# Reading a Predicted Interface: A Minibinder for a Bacterial HD Domain

The target is a bacterial HD domain-containing protein, and the binder is a 75-residue minibinder. Structures and outcomes alike are computed: a model generates each interface and a score predicts its binding, with nothing measured.

Target sequence: MELKDQYFHSLLKYTKALSVALGFRDLLTHLHSKRVMGLSVQIGKHFGLSNNEINILKIAAEFHDIGKIGIPDHILLKSSAFDEDEWSIMKQHSEIGEKILASAEVKGAQHVALIVRHHHEYYNGLGYPDKLAGKNIPVCARIISIADSYDAMAETRSYSRRRAHSEIMDILHQESGTKHDPELIAVFSEIIETSQYKAGHFNPV
Starting binder sequence: MKEIEKIFKELKKLVEKNPEAQEVYEKLEEAFQEFKKLARALSPDSEGDRRFLRTLKAPLLEAIQALVRYVRRRR

Co-folded model of the target and the binder:
């Protein structure tokens, strides 16, 4: 028990320290993870997740991109759009993140690892890595998927432009029932308009 | 282990005049210290433990090499 606790704490400290250093490689990744965590918790609370589920969601959302530590610099830091081969490598971050977290062999870490693995699954089964569909996708992964998509579109990326809030919402509504769980999109639509994480909120110039 | 420690000794000298690099260096050193704790806690006979260490070691080395390239390019 005590050794396993030290092991898990060391893994979390390792991943946090490396995640901060990874910000040197991809300056937006750390801030992105924090915003995704905050927004995911807002969705989860409004949806009615239990306190235990919220605690798991917090950790999974914060570390959902930790697998990027395993992506080569020339792909991670590329300023232009990915080709098909590069995209295939980038997709591996979900499985790499799962492997990092699952290796701790503690119950909470296994649950978090599964959520991290599946946060890019599509509600219609066309996502990755396992092509899970519908409610076979963990609810926390479905929540993170929405928050991740919103934040990625709201922020400048090396290969894509920042989008306005109304444009992002149009895209998310079009993706309801395909990429995203329609029930969770409805919840997100209710909370985002007053959220501190709304696009343009903290830059009113 | 010894290879990474040598790299950190050299990096410490290289980052002395670059505050941004010093911050990244400190975080990488923290990550390395935690990696060493994990390595000491694991069984060399376990394939799962060896795979876990490989999974963690590779990105740590990539991040270290990225810092080396950054510092040398600036100087």
């Amino acid at each position: 028990m005590e050794l396993k606790d030290q092991y898990f704490h060391s893994l979390l400290k390792y991943t946090k320290a490396l995640s901060v250093a990874l910000g040197f490689r991809d300056l937006l990744t750390h801030l992105h993870s924090k915003r995704v965590m905050g927004l995911s918790v807002q969705i989860g609370k409004h949806f009615g997740l239990s306190n235990n589920e919220i605690n798991i969601l917090k950790i999974a959302a914060e570390f959902h991109d930790i697998g990027k530590i395993g992506i080569p610099d020339h792909i991670l830091l590329k300023s232009s759009a990915f080709d098909e081969d590069e995209w295939s490598i980038m997709k591996q971050h979900s499985e790499i993140g799962e492997k990092i977290l699952a290796s701790a062999e503690v119950k909470g870490a296994q649950h978090v690892a599964l959520i991290v693995r599946h946060h890019h699954e599509y509600y219609n089964g066309l996502g990755y890595p396992d092509k899970l569909a519908g409610k076979n996708i963990p609810v926390c992964a479905r929540i993170i998927s929405i928050a991740d998509s919103y934040d990625a579109m709201a922020e400048t990326r090396s290969y894509s432009r920042r989008r306005a809030h109304s444009e992002i919402m149009d895209i998310l509504h079009q993706e309801s029932g395909t990429k995203h769980d329609p029930e969770l999109i409805a919840v997100f639509s209710e909370i985002i308009e007053t959220s501190q994480y709304k696009a343009g909120h903290f830059n009113p110039v | 282990m010894k290879e990474i420690e040598k790299i950190f000794k050299e990096l410490k000298k290289l980052v002395e005049k670059n505050p941004e690099a010093q911050e990244v260096y400190e975080k990488l050193e923290e990550a390395f210290q935690e990696f060493k704790k994990l390595a000491r806690a694991l069984s060399p006979d376990s394939e799962g433990d060896r795979r876990f260490l490989r999974t963690l070691k590779a990105p740590l080395l990539e991040a270290i090499q990225a810092l080396v390239r950054y510092v040398r390019r600036r100087r």

The site is mostly helical. Target residues Tyr7, Leu11, Tyr14, Ala17, Leu18, Val20, Ala21 and Phe24 give it a greasy, partly aromatic face, and Ile69, Ile100 and Leu101 add to it. Polar and charged groups sit among them: Ser10, Lys13, Arg25, Asp73 and Lys99, then Ser103 and Glu105 in a loop that also holds Ala102.

The starting binder has no reliably modelled placement on this site. While that lasts, its contacts cannot be described, and reasons must stay tentative.

## 1. Positions 31 and 59

Problem: Start with the original binder as the running best. A31T puts a hydroxyl on helix 2, and P59L swaps a proline on helix 3 for a flexible greasy side chain. Does A31T + P59L strengthen the binding of the binder to the target?

Solution: No, binding is predicted to get weaker, so the starting binder stays the running best. Neither it nor the variant has a dependable pose, so no contact explains the result. The two changes also came together, so neither can be blamed alone.

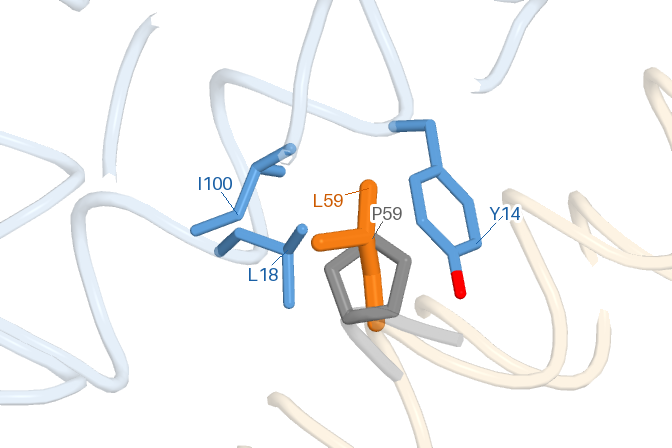
Close-up of P59L, with the old side chain gray, the new one orange and target residues Tyr14, Leu18 and Ile100 blue. These views use one predicted model apiece and draw its polar contacts as dashes; a bond that most other predictions lack is treated as absent in the text.

## 2. Positions 31 and 56

Problem: A31L puts a much larger greasy side chain at position 31 of helix 2. L56P places a proline in helix 3. Is A31L + L56P likely to be harmful to binding?

Solution: Yes, likely harmful by the prediction, and the running best is unchanged. The variant still lacks a trustworthy pose. Proline fits poorly inside a helix, which may contribute, but the effect of A31L cannot be separated from it.

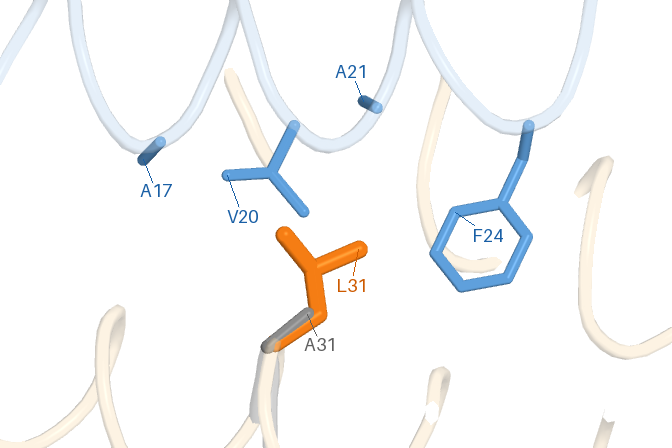
Close-up of A31L, with target residues Ala17, Val20, Ala21 and Phe24.

## 3. Positions 38 and 67

Problem: L38Y gives helix 2 an aromatic ring with a hydroxyl in place of leucine. L67K turns a greasy residue of helix 3 into a positively charged one. If L38Y + L67K went into the binder, would the complex with the target be more or less stable?

Solution: Less stable, according to the model, so neither change is carried forward. No reliable contacts appear before or after. Trading leucine for a charged lysine costs greasy surface, which may matter here, though the pair leaves the cause open.

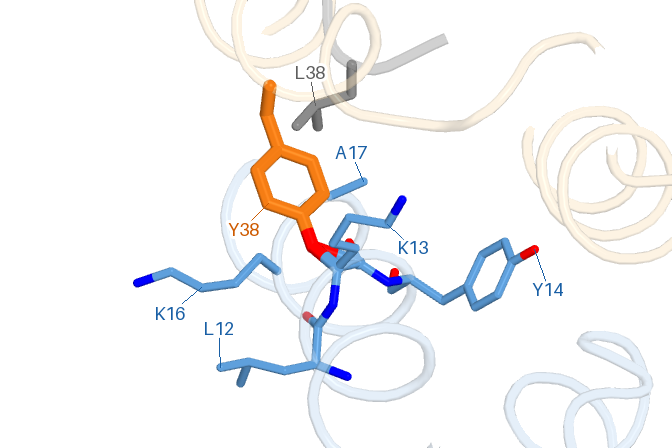
Close-up of L38Y, with target residues Leu12, Lys13, Tyr14, Lys16 and Ala17.

## 4. Positions 31, 56 and 70

Problem: Three changes arrive together. A31V modestly enlarges a helix 2 side chain, while L56Q and Y70D make two helix 3 positions more polar, the second of them negatively charged. Verdict on A31V + L56Q + Y70D?

Solution: Detrimental, by prediction, and the running best stands. The binder still has no settled position on the target. Losing a leucine and an aromatic ring probably suits a greasy site badly, but the three effects are not isolated.

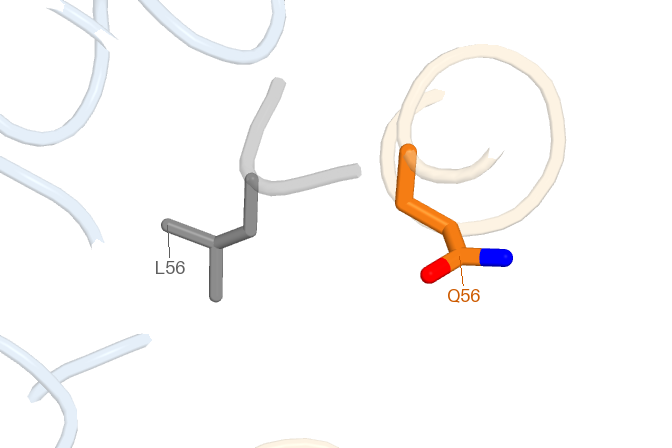
Close-up of L56Q, where no target residue is close enough to be drawn.

## 5. Positions 38 and 56

Problem: L38Q makes a helix 2 position polar. L56W keeps a helix 3 position largely greasy but makes it much bulkier. If the L38Q + L56W variant were made, would it lose grip on the target?

Solution: Yes, its grip is expected to loosen, and the running best remains as it was. With no dependable pose on either side, the contacts are silent. Size, polarity or both could be at fault.

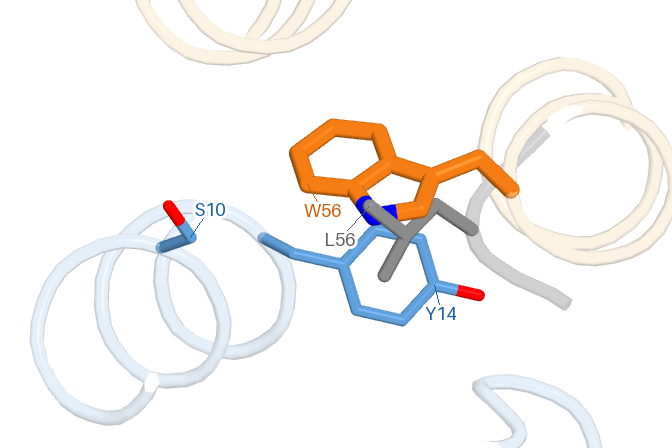
Close-up of L56W, with target residues Ser10 and Tyr14.

## 6. Positions 31 and 66

Problem: A31V returns on helix 2, now beside A66Y, which replaces a small helix 3 residue with a large aromatic one. Tell me whether A31V + A66Y affects how the binder binds the target.

Solution: It seems to: binding weakens in the prediction, and the pair is dropped. The interface remains unresolved, so it is unclear whether valine, tyrosine or their combination is responsible.

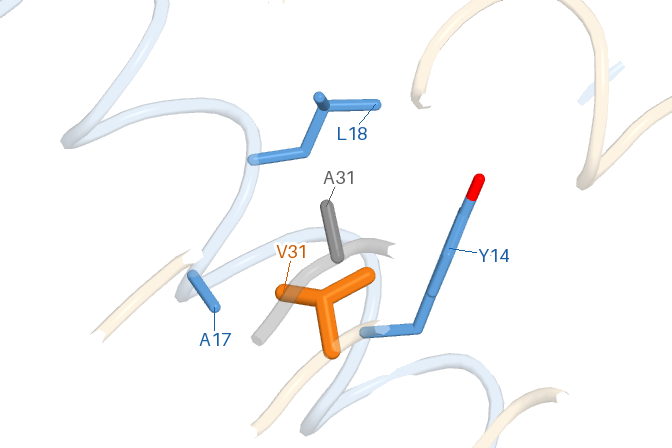
Close-up of A31V, with target residues Tyr14, Ala17 and Leu18.

## 7. Positions 27 and 69

Problem: K27I swaps a positive charge on helix 2 for a greasy branched side chain. R69H replaces a helix 3 arginine with a smaller ring that is only weakly basic. Does K27I + R69H strengthen the binding of the binder to the target?

Solution: No, the predicted binding gets weaker, and the running best does not move. Both changes reduce the binder's positive charge, which may be unhelpful, but no trustworthy contact confirms it.

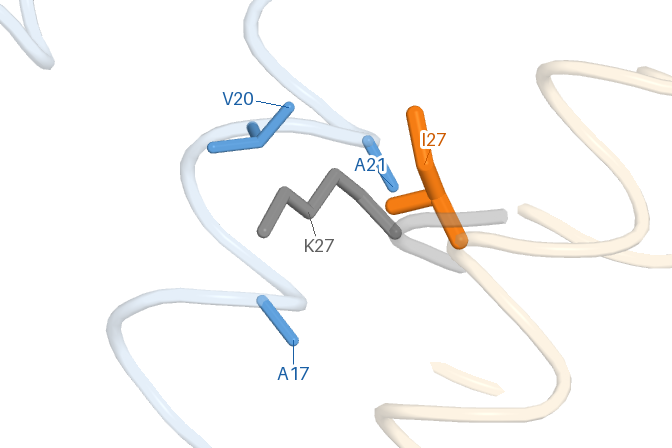
Close-up of K27I, with target residues Ala17, Val20 and Ala21.

## 8. Positions 34, 38 and 69

Problem: On helix 2, E34D keeps the negative charge on a shorter side chain, and L38F exchanges leucine for an aromatic ring. On helix 3, R69Q removes a positive charge. Is E34D + L38F + R69Q likely to be harmful to binding?

Solution: Yes, likely harmful, the model suggests, and none of the three is kept. There is still no believable pose to read, so the result cannot be assigned to the shorter acid, the ring or the lost charge.

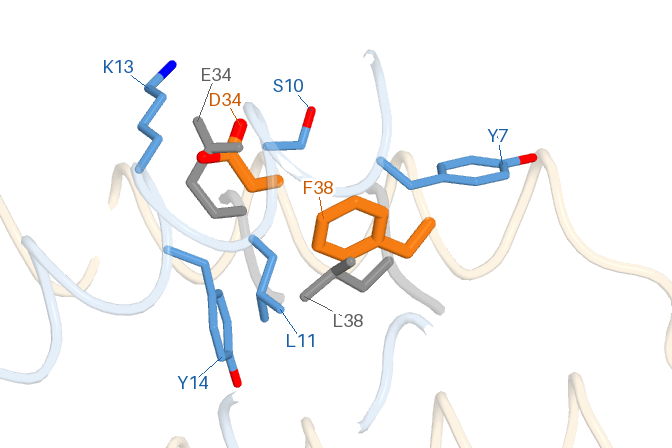
Close-up of E34D and L38F, with target residues Tyr7, Ser10, Leu11, Lys13 and Tyr14.

## 9. Positions 49 and 66

Problem: The running best is still the starting binder. Both changes sit on helix 3: D49R reverses a charge from negative to positive, and A66I enlarges a small greasy side chain. If D49R + A66I went into the binder, would the complex with the target be more or less stable?

Solution: More stable, as predicted, and the pair becomes the new running best. The interface can now be read. The binder's Ile66 rests against the target's Arg25 and Ile69, while its Arg49 has no lasting contact. The added greasy surface at 66 plausibly helps, but D49R was not tested apart from it.

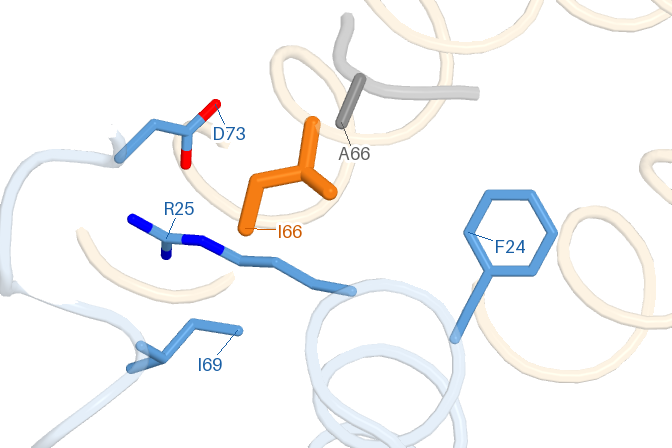
Close-up of A66I, with target residues Phe24, Arg25, Ile69 and Asp73.

## 10. Positions 34, 35 and 56

Problem: Building on D49R + A66I, three more changes are made. E34R reverses a charge on helix 2, F35L removes the neighboring aromatic ring, and L56Y puts a larger, more polar ring on helix 3. Verdict on E34R + F35L + L56Y?

Solution: Strongly detrimental, by prediction, so the running best is kept. There, the binder's Glu34 hydrogen-bonds to target Ser10 and lies against Lys13 and Tyr14. Phe35 also touches Tyr14. Leu56 meets Leu11, Tyr14, Ile100 and Ser103, and its backbone hydrogen-bonds to Tyr14. The variant loses its reliable pose altogether. An arginine near the target's Lys13 would bring like charges together, a likely part of the problem, though not an isolated one.

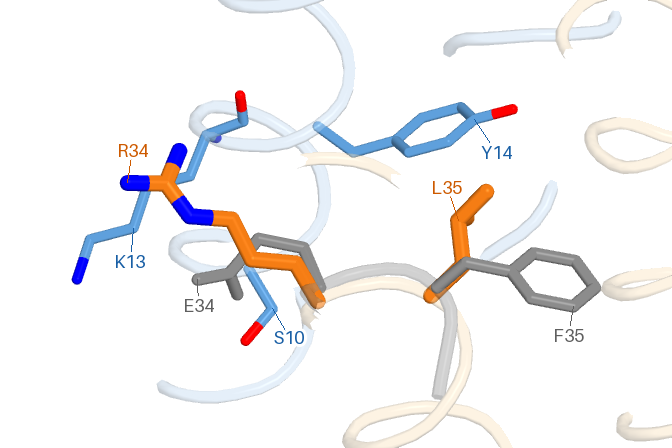
Close-up of E34R and F35L, with target residues Ser10, Lys13 and Tyr14.

## 11. Positions 24, 42 and 52

Problem: V24L lengthens a greasy side chain on helix 2, and L42I reshapes another without changing its character. On helix 3, F52Y adds a hydroxyl to an aromatic ring. If the V24L + L42I + F52Y variant were made, would it lose grip on the target?

Solution: No, its grip is predicted to tighten greatly, and all three changes are carried forward. The binder's residue 24 already touched target Ala21 and Phe24, and as leucine it also reaches Val20. Residue 42 stays on Tyr7. Tyr52 gives up Phe52's contacts with Ser103 and Ala104, but its side chain hydrogen-bonds to the backbone of Ala102. Elsewhere some contacts come and others go. The new polar bond and the longer leucine both plausibly help, with the credit shared.

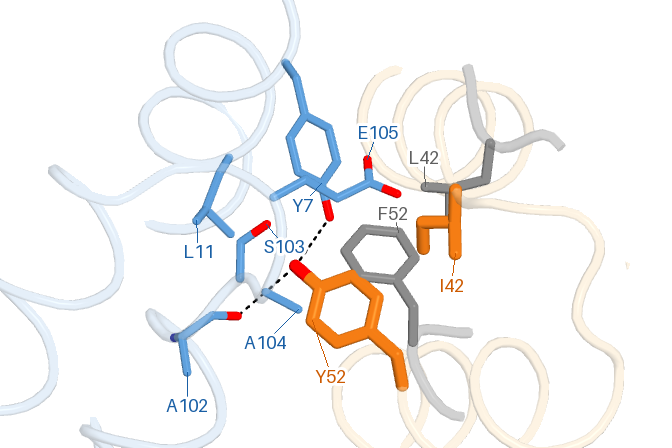
Close-up of F52Y and L42I, with target residues Tyr7, Leu11, Ala102, Ser103, Ala104 and Glu105.

## 12. Positions 42 and 60

Problem: I42L restores the earlier leucine on helix 2. L60M swaps a helix 3 leucine for a more flexible greasy side chain. Tell me whether I42L + L60M affects how the binder binds the target.

Solution: It seems to: binding weakens sharply in the prediction, and both changes are left out. Residue 42 keeps its contact with target Tyr7. Residue 60 still touches Tyr14, but its backbone hydrogen bond to that residue disappears. Tyr52 also loses its bond to the backbone of Ala102, although a few contacts with Ala17, Val20 and Phe24 are gained. The lost hydrogen bonds may account for part of the drop. They hardly explain its full size.

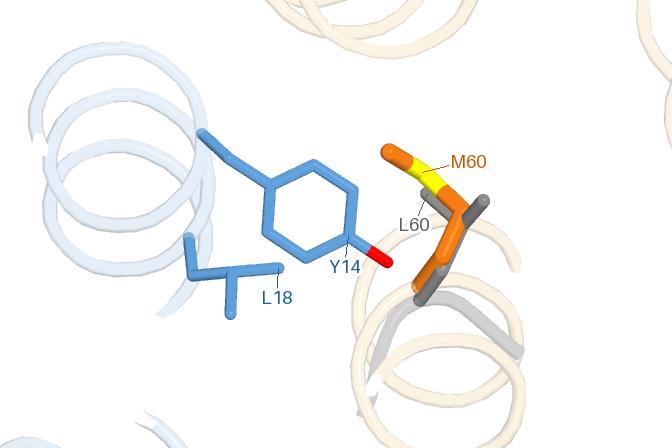
Close-up of L60M, with target residues Tyr14 and Leu18.

## 13. Positions 23, 31 and 41

Problem: All three changes lie on helix 2. E23R reverses a charge, A31V enlarges a small side chain, and A41Q replaces another alanine with a longer polar residue. Does E23R + A31V + A41Q strengthen the binding of the binder to the target?

Solution: No, binding is predicted to get much weaker, and the running best holds. In it, the binder's Ala31 touches target Tyr14 and Ala41 touches Tyr7, while Glu23 has no stable partner. The variant has no reliable pose. A polar glutamine facing Tyr7 may fit less well, but the trio does not isolate it.

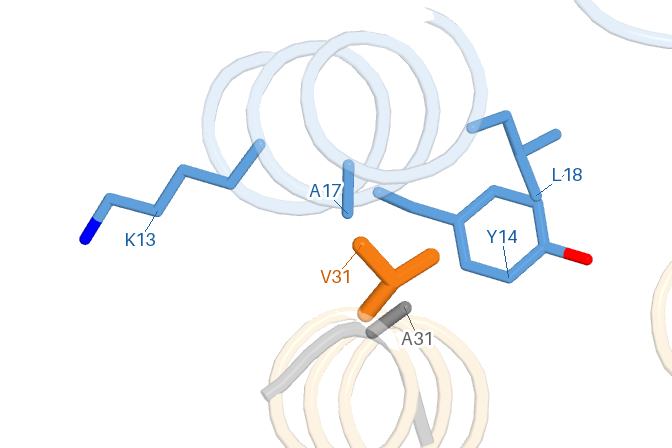
Close-up of A31V, with target residues Lys13, Tyr14, Ala17 and Leu18.

## 14. Positions 20 and 41

Problem: Two helix 2 positions change. E20R turns a negative side chain into a longer positive one, and A41V adds greasy bulk. Is E20R + A41V likely to be harmful to binding?

Solution: No, likely beneficial in the model's view, and the pair joins the running best. The binder's Glu20 made only marginal contact with target Phe24, whereas Arg20 lies firmly against it. Residue 41 meets Tyr7 both before and after. Valine offers that ring more greasy surface than alanine, a plausible gain, though the two changes share the credit.

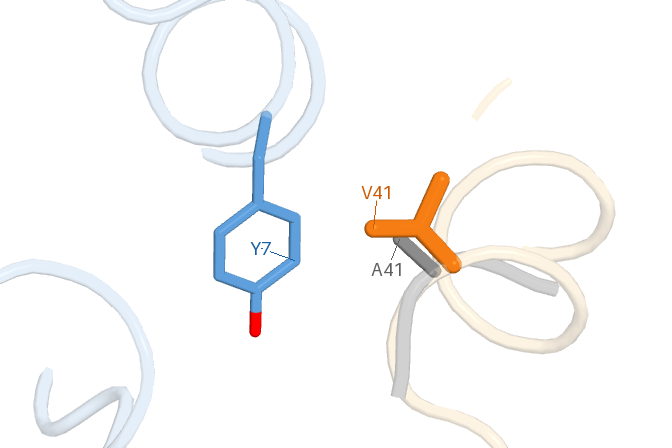
Close-up of A41V, with target residue Tyr7.

## 15. Positions 59 and 62

Problem: On helix 3, P59L returns in this improved setting, joined by E62S, which trades a negative charge for a small polar group. If P59L + E62S went into the binder, would the complex with the target be more or less stable?

Solution: About equally stable, by prediction, so the running best is retained. The binder's Pro59 touches target Leu18, Ile69 and Ile100, while Leu59 keeps only Ile100. Glu62 had just a faint contact with Ile69, and Ser62 has none. Some contacts from Tyr52, Thr55 and Leu60 vanish too. Why these losses cost so little is not clear from the contacts.

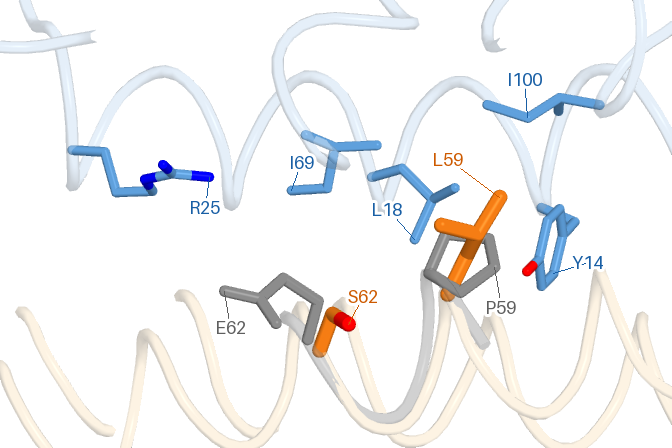
Close-up of P59L and E62S, with target residues Tyr14, Leu18, Arg25, Ile69 and Ile100.

## The final design

The best design overall is the starting binder with E20R, V24L, A41V, L42I, D49R, F52Y and A66I. It is predicted to bind far better than the start, through a confidently modelled interface.

Final binder sequence: MKEIEKIFKELKKLVEKNPRAQELYEKLEEAFQEFKKLARVISPDSEGRRRYLRTLKAPLLEAIQILVRYVRRRR

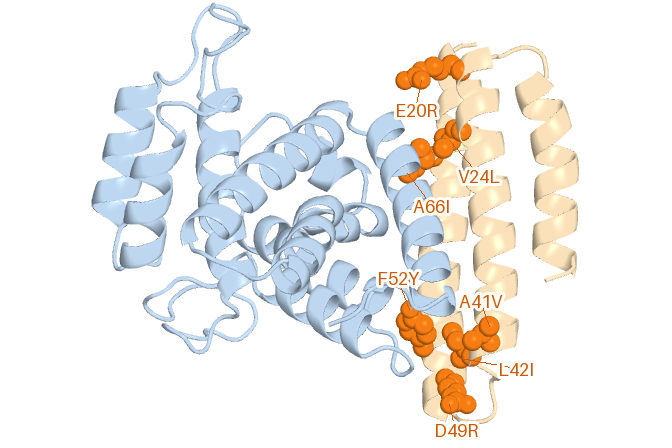
The whole final complex, with the target pale blue, the binder pale orange and the side chains that differ from the start shown as orange spheres.

## What this target wants from a binder

The predictions favor a greasy helix 2 face. In the final binder, Leu24 covers target Val20, Ala21 and Phe24, Phe35 meets Tyr14, and Leu38, Val41 and Ile42 gather around Tyr7. Small Ala31 sits against Tyr14, and every variant carrying a larger residue there fared worse, always alongside other changes.

On helix 3, leucine looks best at 56 and 60, where both backbones hydrogen-bond to Tyr14. Proline, glutamine, tryptophan and tyrosine at 56 all appeared in weaker variants, though never alone. Ile66 suits the patch by Ala21 and Arg25. Pro59 seems replaceable in the improved binder.

Polar groups pay where they have partners. Glu34 bonds to Ser10 near Lys13, Arg49 pairs with Glu105, and Tyr52 bonds to the backbone of Ile100. Arg69 pairs with Asp73 despite nearby Arg25, and Arg20 lies on Phe24.

The predictions advise against polar replacements at 38, 41 and 56, a positive charge at 34, and proline within helix 3 at 56. Since every trial combined changes, these are leanings, not isolated rules.